# Designing a minibinder against a Planctomycetaceae octanoyltransferase

The target is an octanoyltransferase from Planctomycetaceae.

Target sequence: MMSSRRAPSLEFANRSLEVHLLGLVDFTSALALQERLAFDLGDETSPAGVLLIAEHPPGITLGRDASSQHVLADAETLARREIPVNWVGRGGPAICHAPGQLAIYPILPLDRLGLGLEEFRRRLESAVVDVCHELRVAAKRRESEPGVWTRYGQVAQFGAAVRSWVTTHGMFLNVTTDPGFLKLVASTPGERATTLQSLRLAPVSMNQVRESVVRHVAAHFGFSNVHTSAGHPLLRRTLRRIPLNA

Starting minibinder: MSDSDDLAEGEFILDPDLLRLTLYDPDENTEYEVVVDNPTPNQVRQAMEILEEFGRKYPRAYRRIMRAYLAR

In silico complex, binder last:
Amino acid sequence: MMSSRRAPSLEFANRSLEVHLLGLVDFTSALALQERLAFDLGDETSPAGVLLIAEHPPGITLGRDASSQHVLADAETLARREIPVNWVGRGGPAICHAPGQLAIYPILPLDRLGLGLEEFRRRLESAVVDVCHELRVAAKRRESEPGVWTRYGQVAQFGAAVRSWVTTHGMFLNVTTDPGFLKLVASTPGERATTLQSLRLAPVSMNQVRESVVRHVAAHFGFSNVHTSAGHPLLRRTLRRIPLNA
Amino acid sequence: MSDSDDLAEGEFILDPDLLRLTLYDPDENTEYEVVVDNPTPNQVRQAMEILEEFGRKYPRAYRRIMRAYLAR
Repeated sequence: MMSSRRAPSLEFANRSLEVHLLGLVDFTSALALQERLAFDLGDETSPAGVLLIAEHPPGITLGRDASSQHVLADAETLARREIPVNWVGRGGPAICHAPGQLAIYPILPLDRLGLGLEEFRRRLESAVVDVCHELRVAAKRRESEPGVWTRYGQVAQFGAAVRSWVTTHGMFLNVTTDPGFLKLVASTPGERATTLQSLRLAPVSMNQVRESVVRHVAAHFGFSNVHTSAGHPLLRRTLRRIPLNA
Repeated sequence: MSDSDDLAEGEFILDPDLLRLTLYDPDENTEYEVVVDNPTPNQVRQAMEILEEFGRKYPRAYRRIMRAYLAR
């Protein structure tokens, strides 16, 4: 399953990764944070990176490879369930976001790390494969199809964007996701989606998966100094107006 | 990581011509807002119920909000 490992890099020493565990946050606020961080990193010379880990409320995003035909639920069902559908500026497919799915957002300066987008994808997918193996779930990459795959379907979707050599978005790993959300989109037409929990008899801990993601992403990208904190001071608040009855 | 009660915030303003209540719930990263011009007694009661429910979750934040309100 671990068919290849990255070669040692002469430049791994003293690379820092700032990890932010955001919890359950709306997609738009997380995207705004990513864009701010990517902009700030674009003007720096340091190979330091940021890793955001989040979950999102139910919602569908459509990347560059998606079409409306990949949204399988009808508009009435989506409206009744209050599940928005938005086109977003990333590569990759239609993705249904929901609690229990980890959004893994490496915000990395590819030029300073000496990486192209293909190698970034390979390393990120390999890190997620290692997370699966740590949980004793057989998983692999595919050469021609992005994501992380099990015998029973795709367990993680890949979709990223690059601006000024800095990545945004990344991977979406189905951990304890309600399988009903996975049926709302065809992320890879003709293929099933699955979750880590569906492949395990014992409960899968979201916290253990987050910790495993941090370790394996740091290792695969060569970050030797990892600092993890909850939240982010620049995370934009969701604003909600409450109407009152006269 | 800070204590959520220390991060929770809010402001309560009640004048004859304005009811404004803002409440930040750090667990949801969400700011809730009530704004009513010329509020009725029923709208005031509803706003107080919202503030009291917030205060059960974040009692220190509630006390800060009420102290600021009463000092005006």

All structures here are computed, and the effect of each change is inferred from those predictions rather than measured.

## E28M

The short version for E28M: likely better binding. The binder's E28 sits in a loop and only grazes the target's L24, whereas methionine packs against it. A flexible, nonpolar side chain plausibly suits that leucine better than a carboxylate does. Contacts also appear elsewhere: binder S4 hydrogen-bonds to target N207, binder L7 rests on target S229, and binder D27 pairs its backbone with that of target L24. This variant becomes the incumbent.

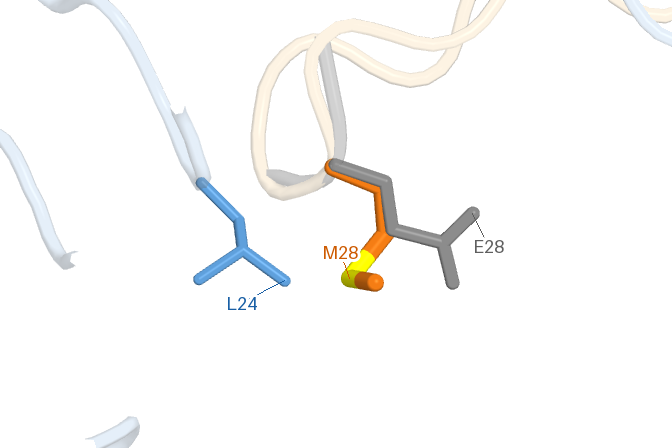
E28M beside target L24, with the old binder laid onto the new pose; the old side chain is gray, the new one orange and target residues blue. Dashes in these pictures mark polar contacts in a single prediction; the description keeps to bonds found in a majority of the models.

## Q46D

Relative to the incumbent, Q46D leaves the predicted association about the same. In the binder's second helix, Q46 lies against target L244 and N245 and hydrogen-bonds to the N245 backbone. The shorter aspartate keeps only the L244 contact. Binder Q43 gains a hydrogen bond to the L244 backbone, while binder L7, V36 and N42 give up contacts with target S229, L244 and N245, respectively. The glutamine's hydrogen bond seems dispensable, but with nothing gained overall, Q46 stays.

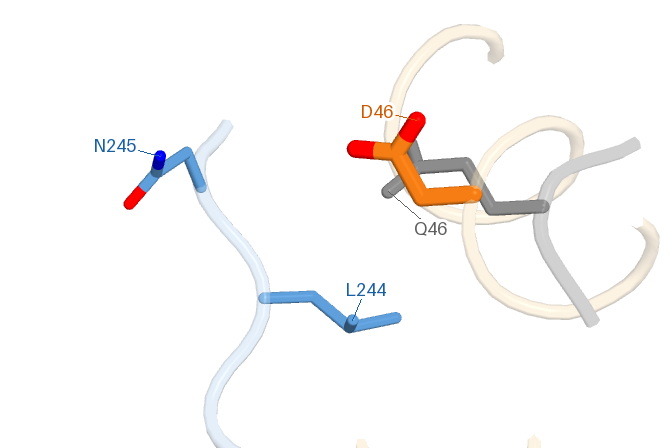
Q46D with target L244 and N245.

## D3Y

Here's my read on D3Y: probably a large gain in affinity. D3, in the binder's first helix, hardly reaches target L21 and E211. Tyrosine settles against both, and also against R210, V214 and T228. An aromatic ring can cover the nonpolar leucine and valine along with the aliphatic stems of the charged residues, which likely explains the gain. Removing a negative charge near E211 may help too. The incumbent now carries D3Y and E28M.

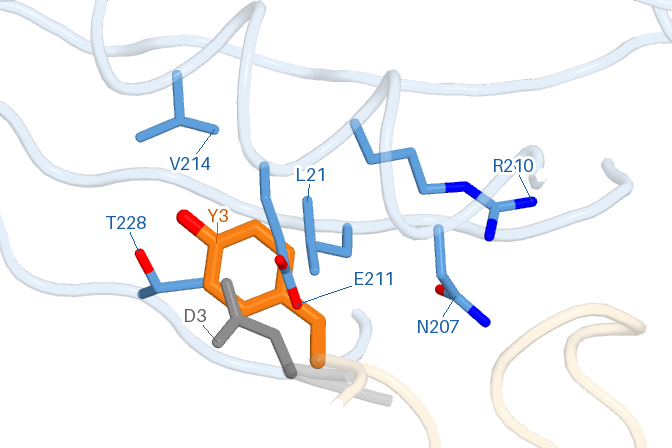
D3Y with target L21, N207, R210, E211, V214 and T228.

## A47F

The short version for A47F: likely no real change in binding. A47, in the binder's second helix, just brushes target L244, and phenylalanine does no more. Binder Q43 picks up a hydrogen bond to the L244 backbone, and binder T30 loses touch with target R240. Extra hydrophobic bulk presumably earns little when it finds no surface to cover. The alanine stays.

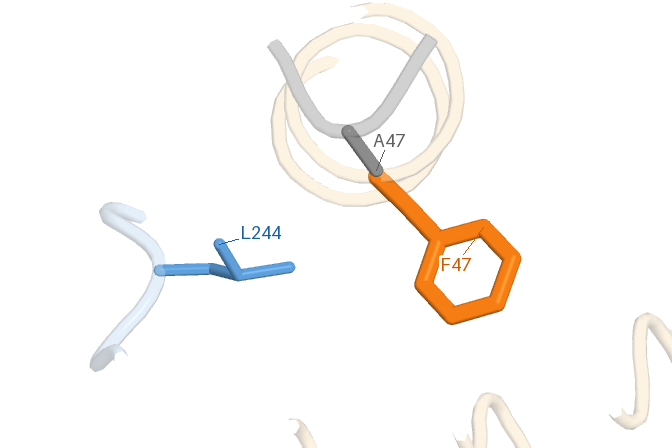
A47F near target L244.

## E33D

Compared with the incumbent, E33D makes little difference to the modelled association. E33 belongs to the binder's third strand, and its backbone hydrogen-bonds to the backbones of target R240 and I242. Aspartate preserves this pairing and forms a salt bridge with target R241, as E33 does in the starting design but not in the incumbent. Binder Q43 again bonds to the target's L244 backbone. Either acid appears to serve, and the incumbent stands.

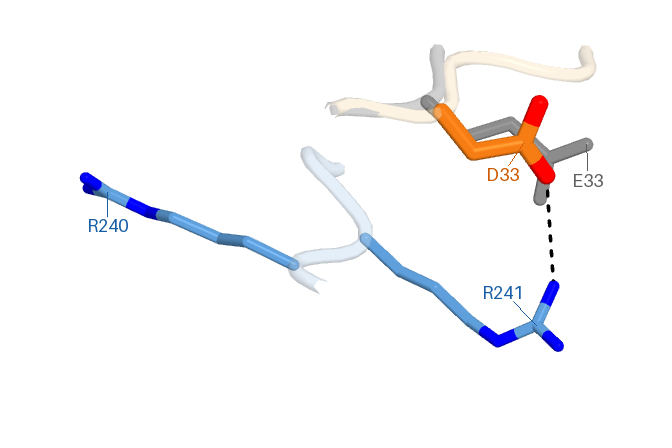
E33D with target R240 and R241.

## D27H

My read on D27H is a large predicted loss in affinity. In the incumbent, the binder's loop residue D27 pairs its backbone with target L24 and forms a salt bridge with target R210. Histidine keeps the backbone bond and leans on target M206, but the salt bridge is gone. A mostly neutral ring cannot balance an arginine's charge, and the new packing appears to be poor compensation. D27 is retained.

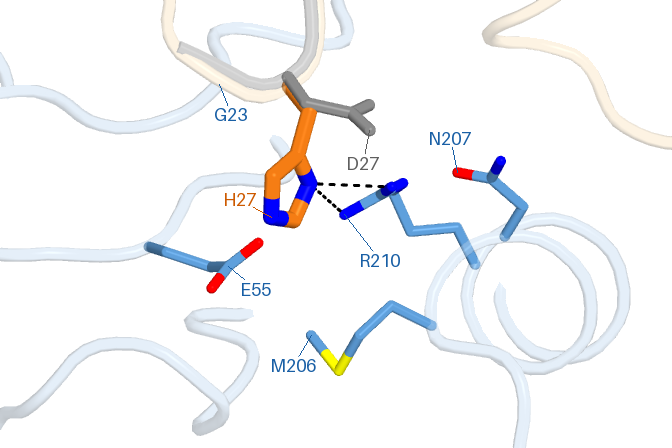
D27H with target G23, E55, M206, N207 and R210.

## E31A

The short version for E31A: likely much worse binding. E31, in the binder's third strand, makes a salt bridge with target R237, packs against L239, and pairs its backbone with T238 and R240. With alanine, the model finds no reliable placement for the binder, so there are no new contacts to compare. Alanine could in principle make the same backbone bonds, which suggests that the glutamate's charge and reach help hold the strand in place. The change is dropped.

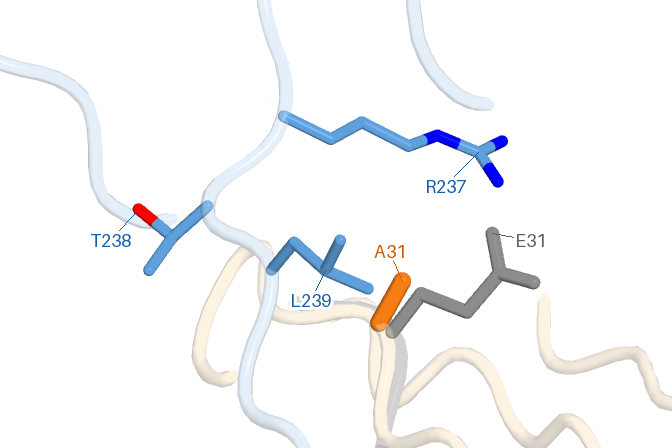
E31A with target R237, T238 and L239.

## E33G

Relative to the incumbent, E33G weakens the predicted association. Glycine keeps the binder's backbone hydrogen bonds to target R240 and I242, so the contacts alone don't account for the loss. Glycine may make the strand too flexible, and it also removes the negative charge near target R241. Both ideas fit with aspartate being tolerated here. E33 remains.

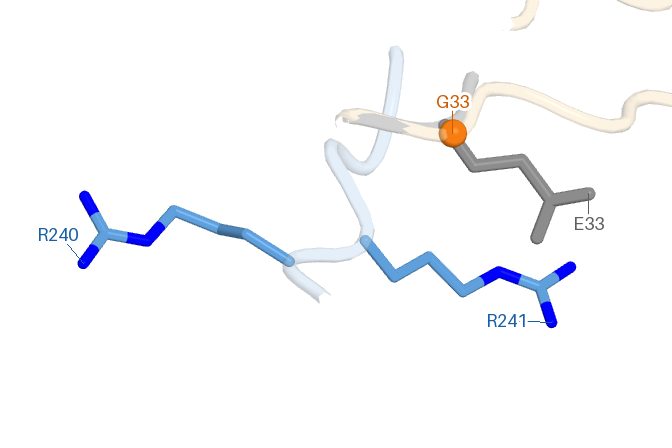
E33G with target R240 and R241.

## M28F

Here's my read on M28F: probably a steep loss in affinity. Methionine and phenylalanine both pack against target L24 from the binder's loop, and binder N29 even adds a contact with target R237. Nothing in those contacts explains the drop. Since methionine beats both glutamate and phenylalanine, I suspect the site needs a nonpolar chain that can bend to fit, which a rigid ring cannot. The incumbent keeps M28.

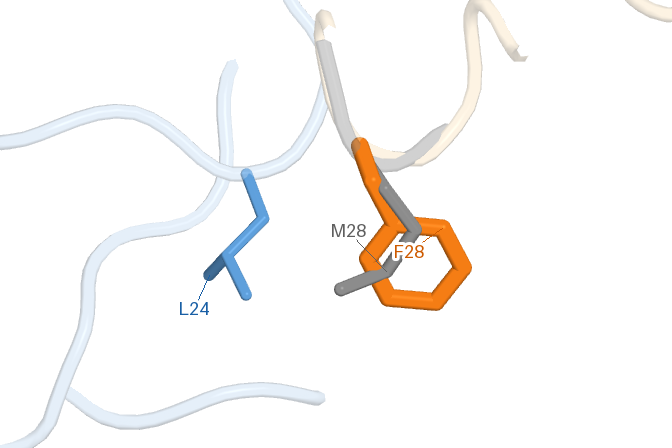
M28F beside target L24.

## L7I

In short, L7I likely makes binding much worse. From the binder's first helix, L7 lies against target S229 and A230. Isoleucine holds on to A230 alone, and binder T30 also loses its contact with target R240. The two side chains are the same size, but isoleucine branches closer to the backbone and is less comfortable in a helix. Either difference could disturb how this helix sits on the target. Leucine stays.

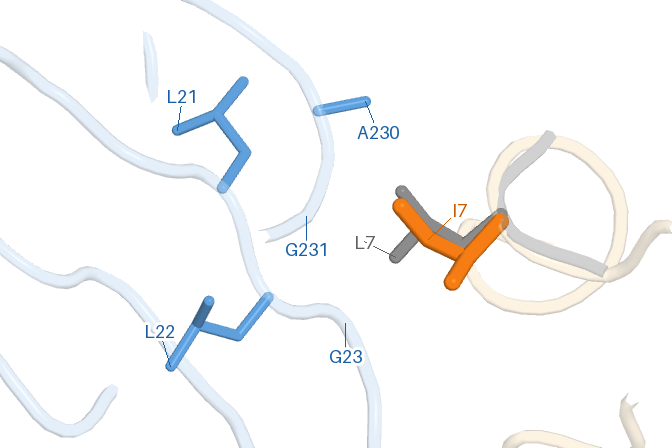
L7I with target L21, L22, G23, A230 and G231, the old binder laid onto the new pose.

## Q46M

Against the incumbent, Q46M sharply weakens the predicted association. The binder's glutamine packs on target L244 and N245 and bonds to the N245 backbone, while the methionine variant cannot be placed with confidence. Losing that hydrogen bond is unlikely to be the whole story, because aspartate loses it at no evident cost. The position may simply prefer a polar side chain, though without a dependable structure that is tentative. Q46 is kept.

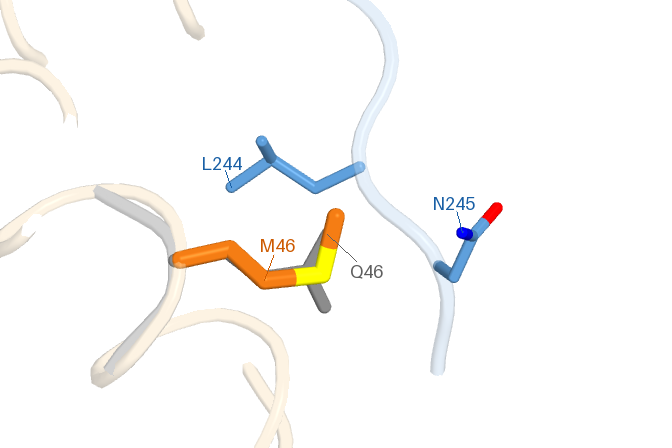
Q46M with target L244 and N245, the variant laid onto the incumbent's pose.

## Q43E

My read on Q43E: probably a large loss in affinity. Q43, in the binder's second helix, lies along target L244, N245 and A246, at the very end of the chain. With glutamate the binder adopts a different pose, in which E43 merely skims target W165. The shape of the side chain hardly changes, so I suspect the new charge or the lost amide hydrogen-bond donor. A carboxylate could be repelled by the target's C-terminus as modelled. The incumbent is unchanged.

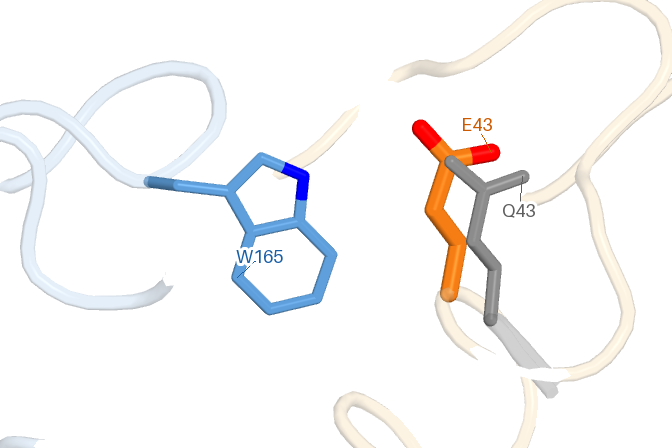
Q43E with target W165, the old binder laid onto the new pose.

## V34L

The short version for V34L: likely worse binding. V34, in the binder's third strand, packs against target I242 and L244, and leucine touches the same residues, so the contacts offer no explanation. Valine's branching near the backbone favors a strand, and the longer leucine may fit less neatly between these neighbors. Valine is retained.

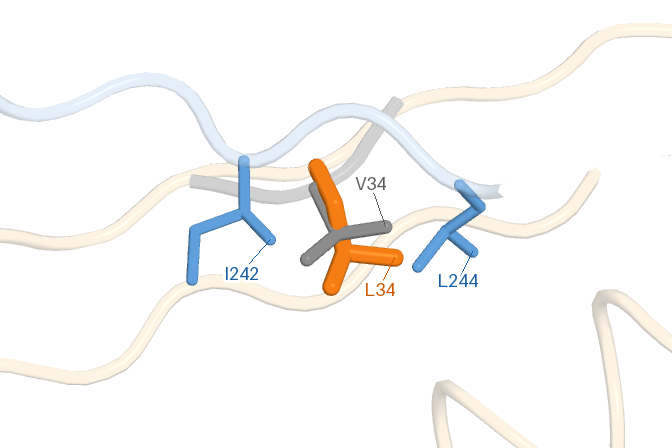
V34L with target I242 and L244.

## Y32L

Relative to the incumbent, Y32L weakens the modelled association. On the binder's third strand, Y32 spans target R240 and I242. Leucine reaches only I242, and binder I50 loses its own contact with that residue. Binder E33 regains its salt bridge with target R241 and binder Q43 bonds to the L244 backbone, but these do not make up the difference. The broad ring probably suits the arginine as a smaller aliphatic group cannot. Y32 stays.

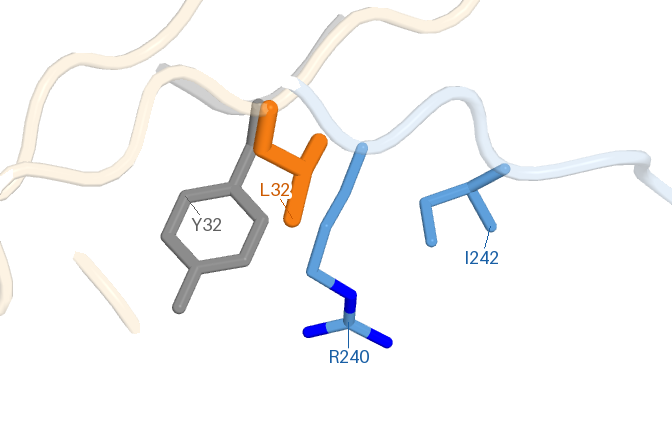
Y32L with target R240 and I242.

## Y24P

Here's my read on Y24P: probably a severe loss in affinity. The binder's Y24 sits in its second strand and rests against target R237. With proline, no trustworthy complex emerges. Proline removes the ring and also the backbone NH that a strand uses for pairing, so the damage may lie in the binder's fold as much as at the interface. The change is discarded.

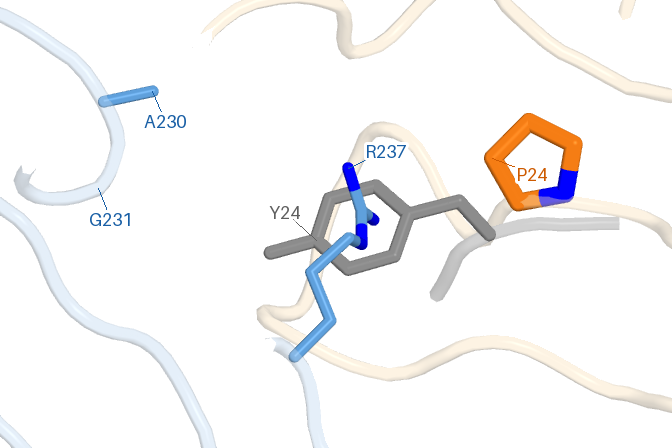
Y24P with target A230, G231 and R237.

## S2Q

The short version for S2Q: likely about the same binding. S2, near the binder's N-terminus, only lightly touches target N207 and E211, and glutamine makes no consistent contact with the target. Binder E33 recovers its salt bridge with target R241, to no clear benefit. Position 2 seems too peripheral for this swap to matter, and serine stays.

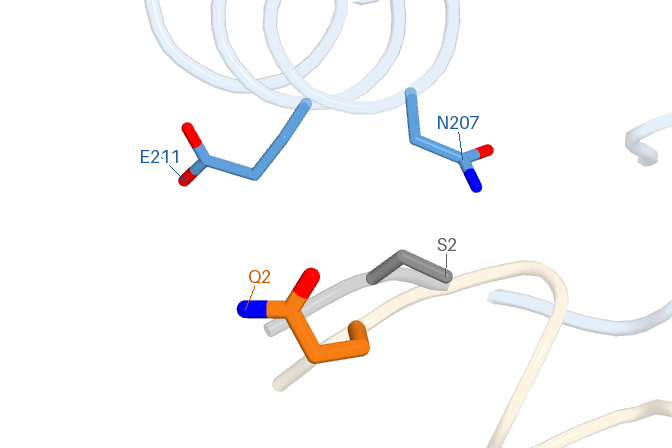
S2Q near target N207 and E211.

## The final design

The best design combines E28M and D3Y. It is predicted to bind far better than the starting sequence, and its interface is modelled with confidence.

Final minibinder: MSYSDDLAEGEFILDPDLLRLTLYDPDMNTEYEVVVDNPTPNQVRQAMEILEEFGRKYPRAYRRIMRAYLAR

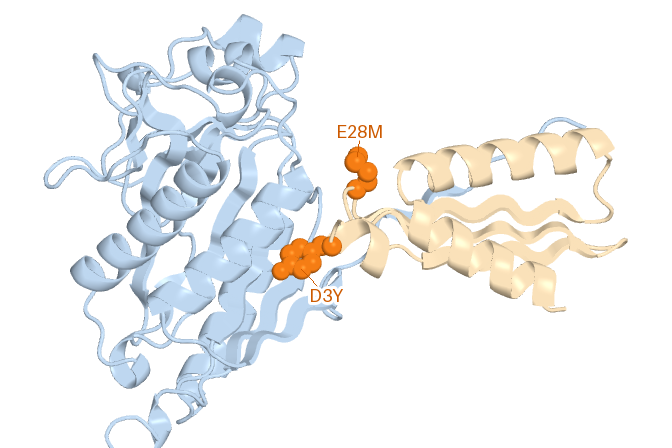
The whole final complex, with the target pale blue, the binder pale orange and the side chains changed by D3Y and E28M as orange spheres.

## What this target wants

The predictions favor a binder that pairs a strand with the target's T238 to I242 segment, through the backbones of binder N29, E31 and E33. Along that strand, they favor glutamate at 31 for target R237, an aromatic ring at 32 across R240 and I242, either acid at 33, and a compact valine at 34 against I242 and L244.

At the neighboring patch, they favor tyrosine at binder position 3 to cover target L21 and V214, leucine at 7 against S229 and A230, aspartate at 27 for R210, and a flexible methionine at 28 against L24. Toward the target's C-terminus, neutral glutamine suits binder position 43, and a polar residue suits 46.

The things to avoid are proline or glycine at the strand positions tried, removing the acids that meet target R210 and R237, and a negative charge at binder 43. The substitutions at binder 2 and 47 bring no predicted gain. Nor is similar chemistry a safe guide, since L7I, M28F and V34L all keep a nonpolar side chain and all lower the predicted affinity.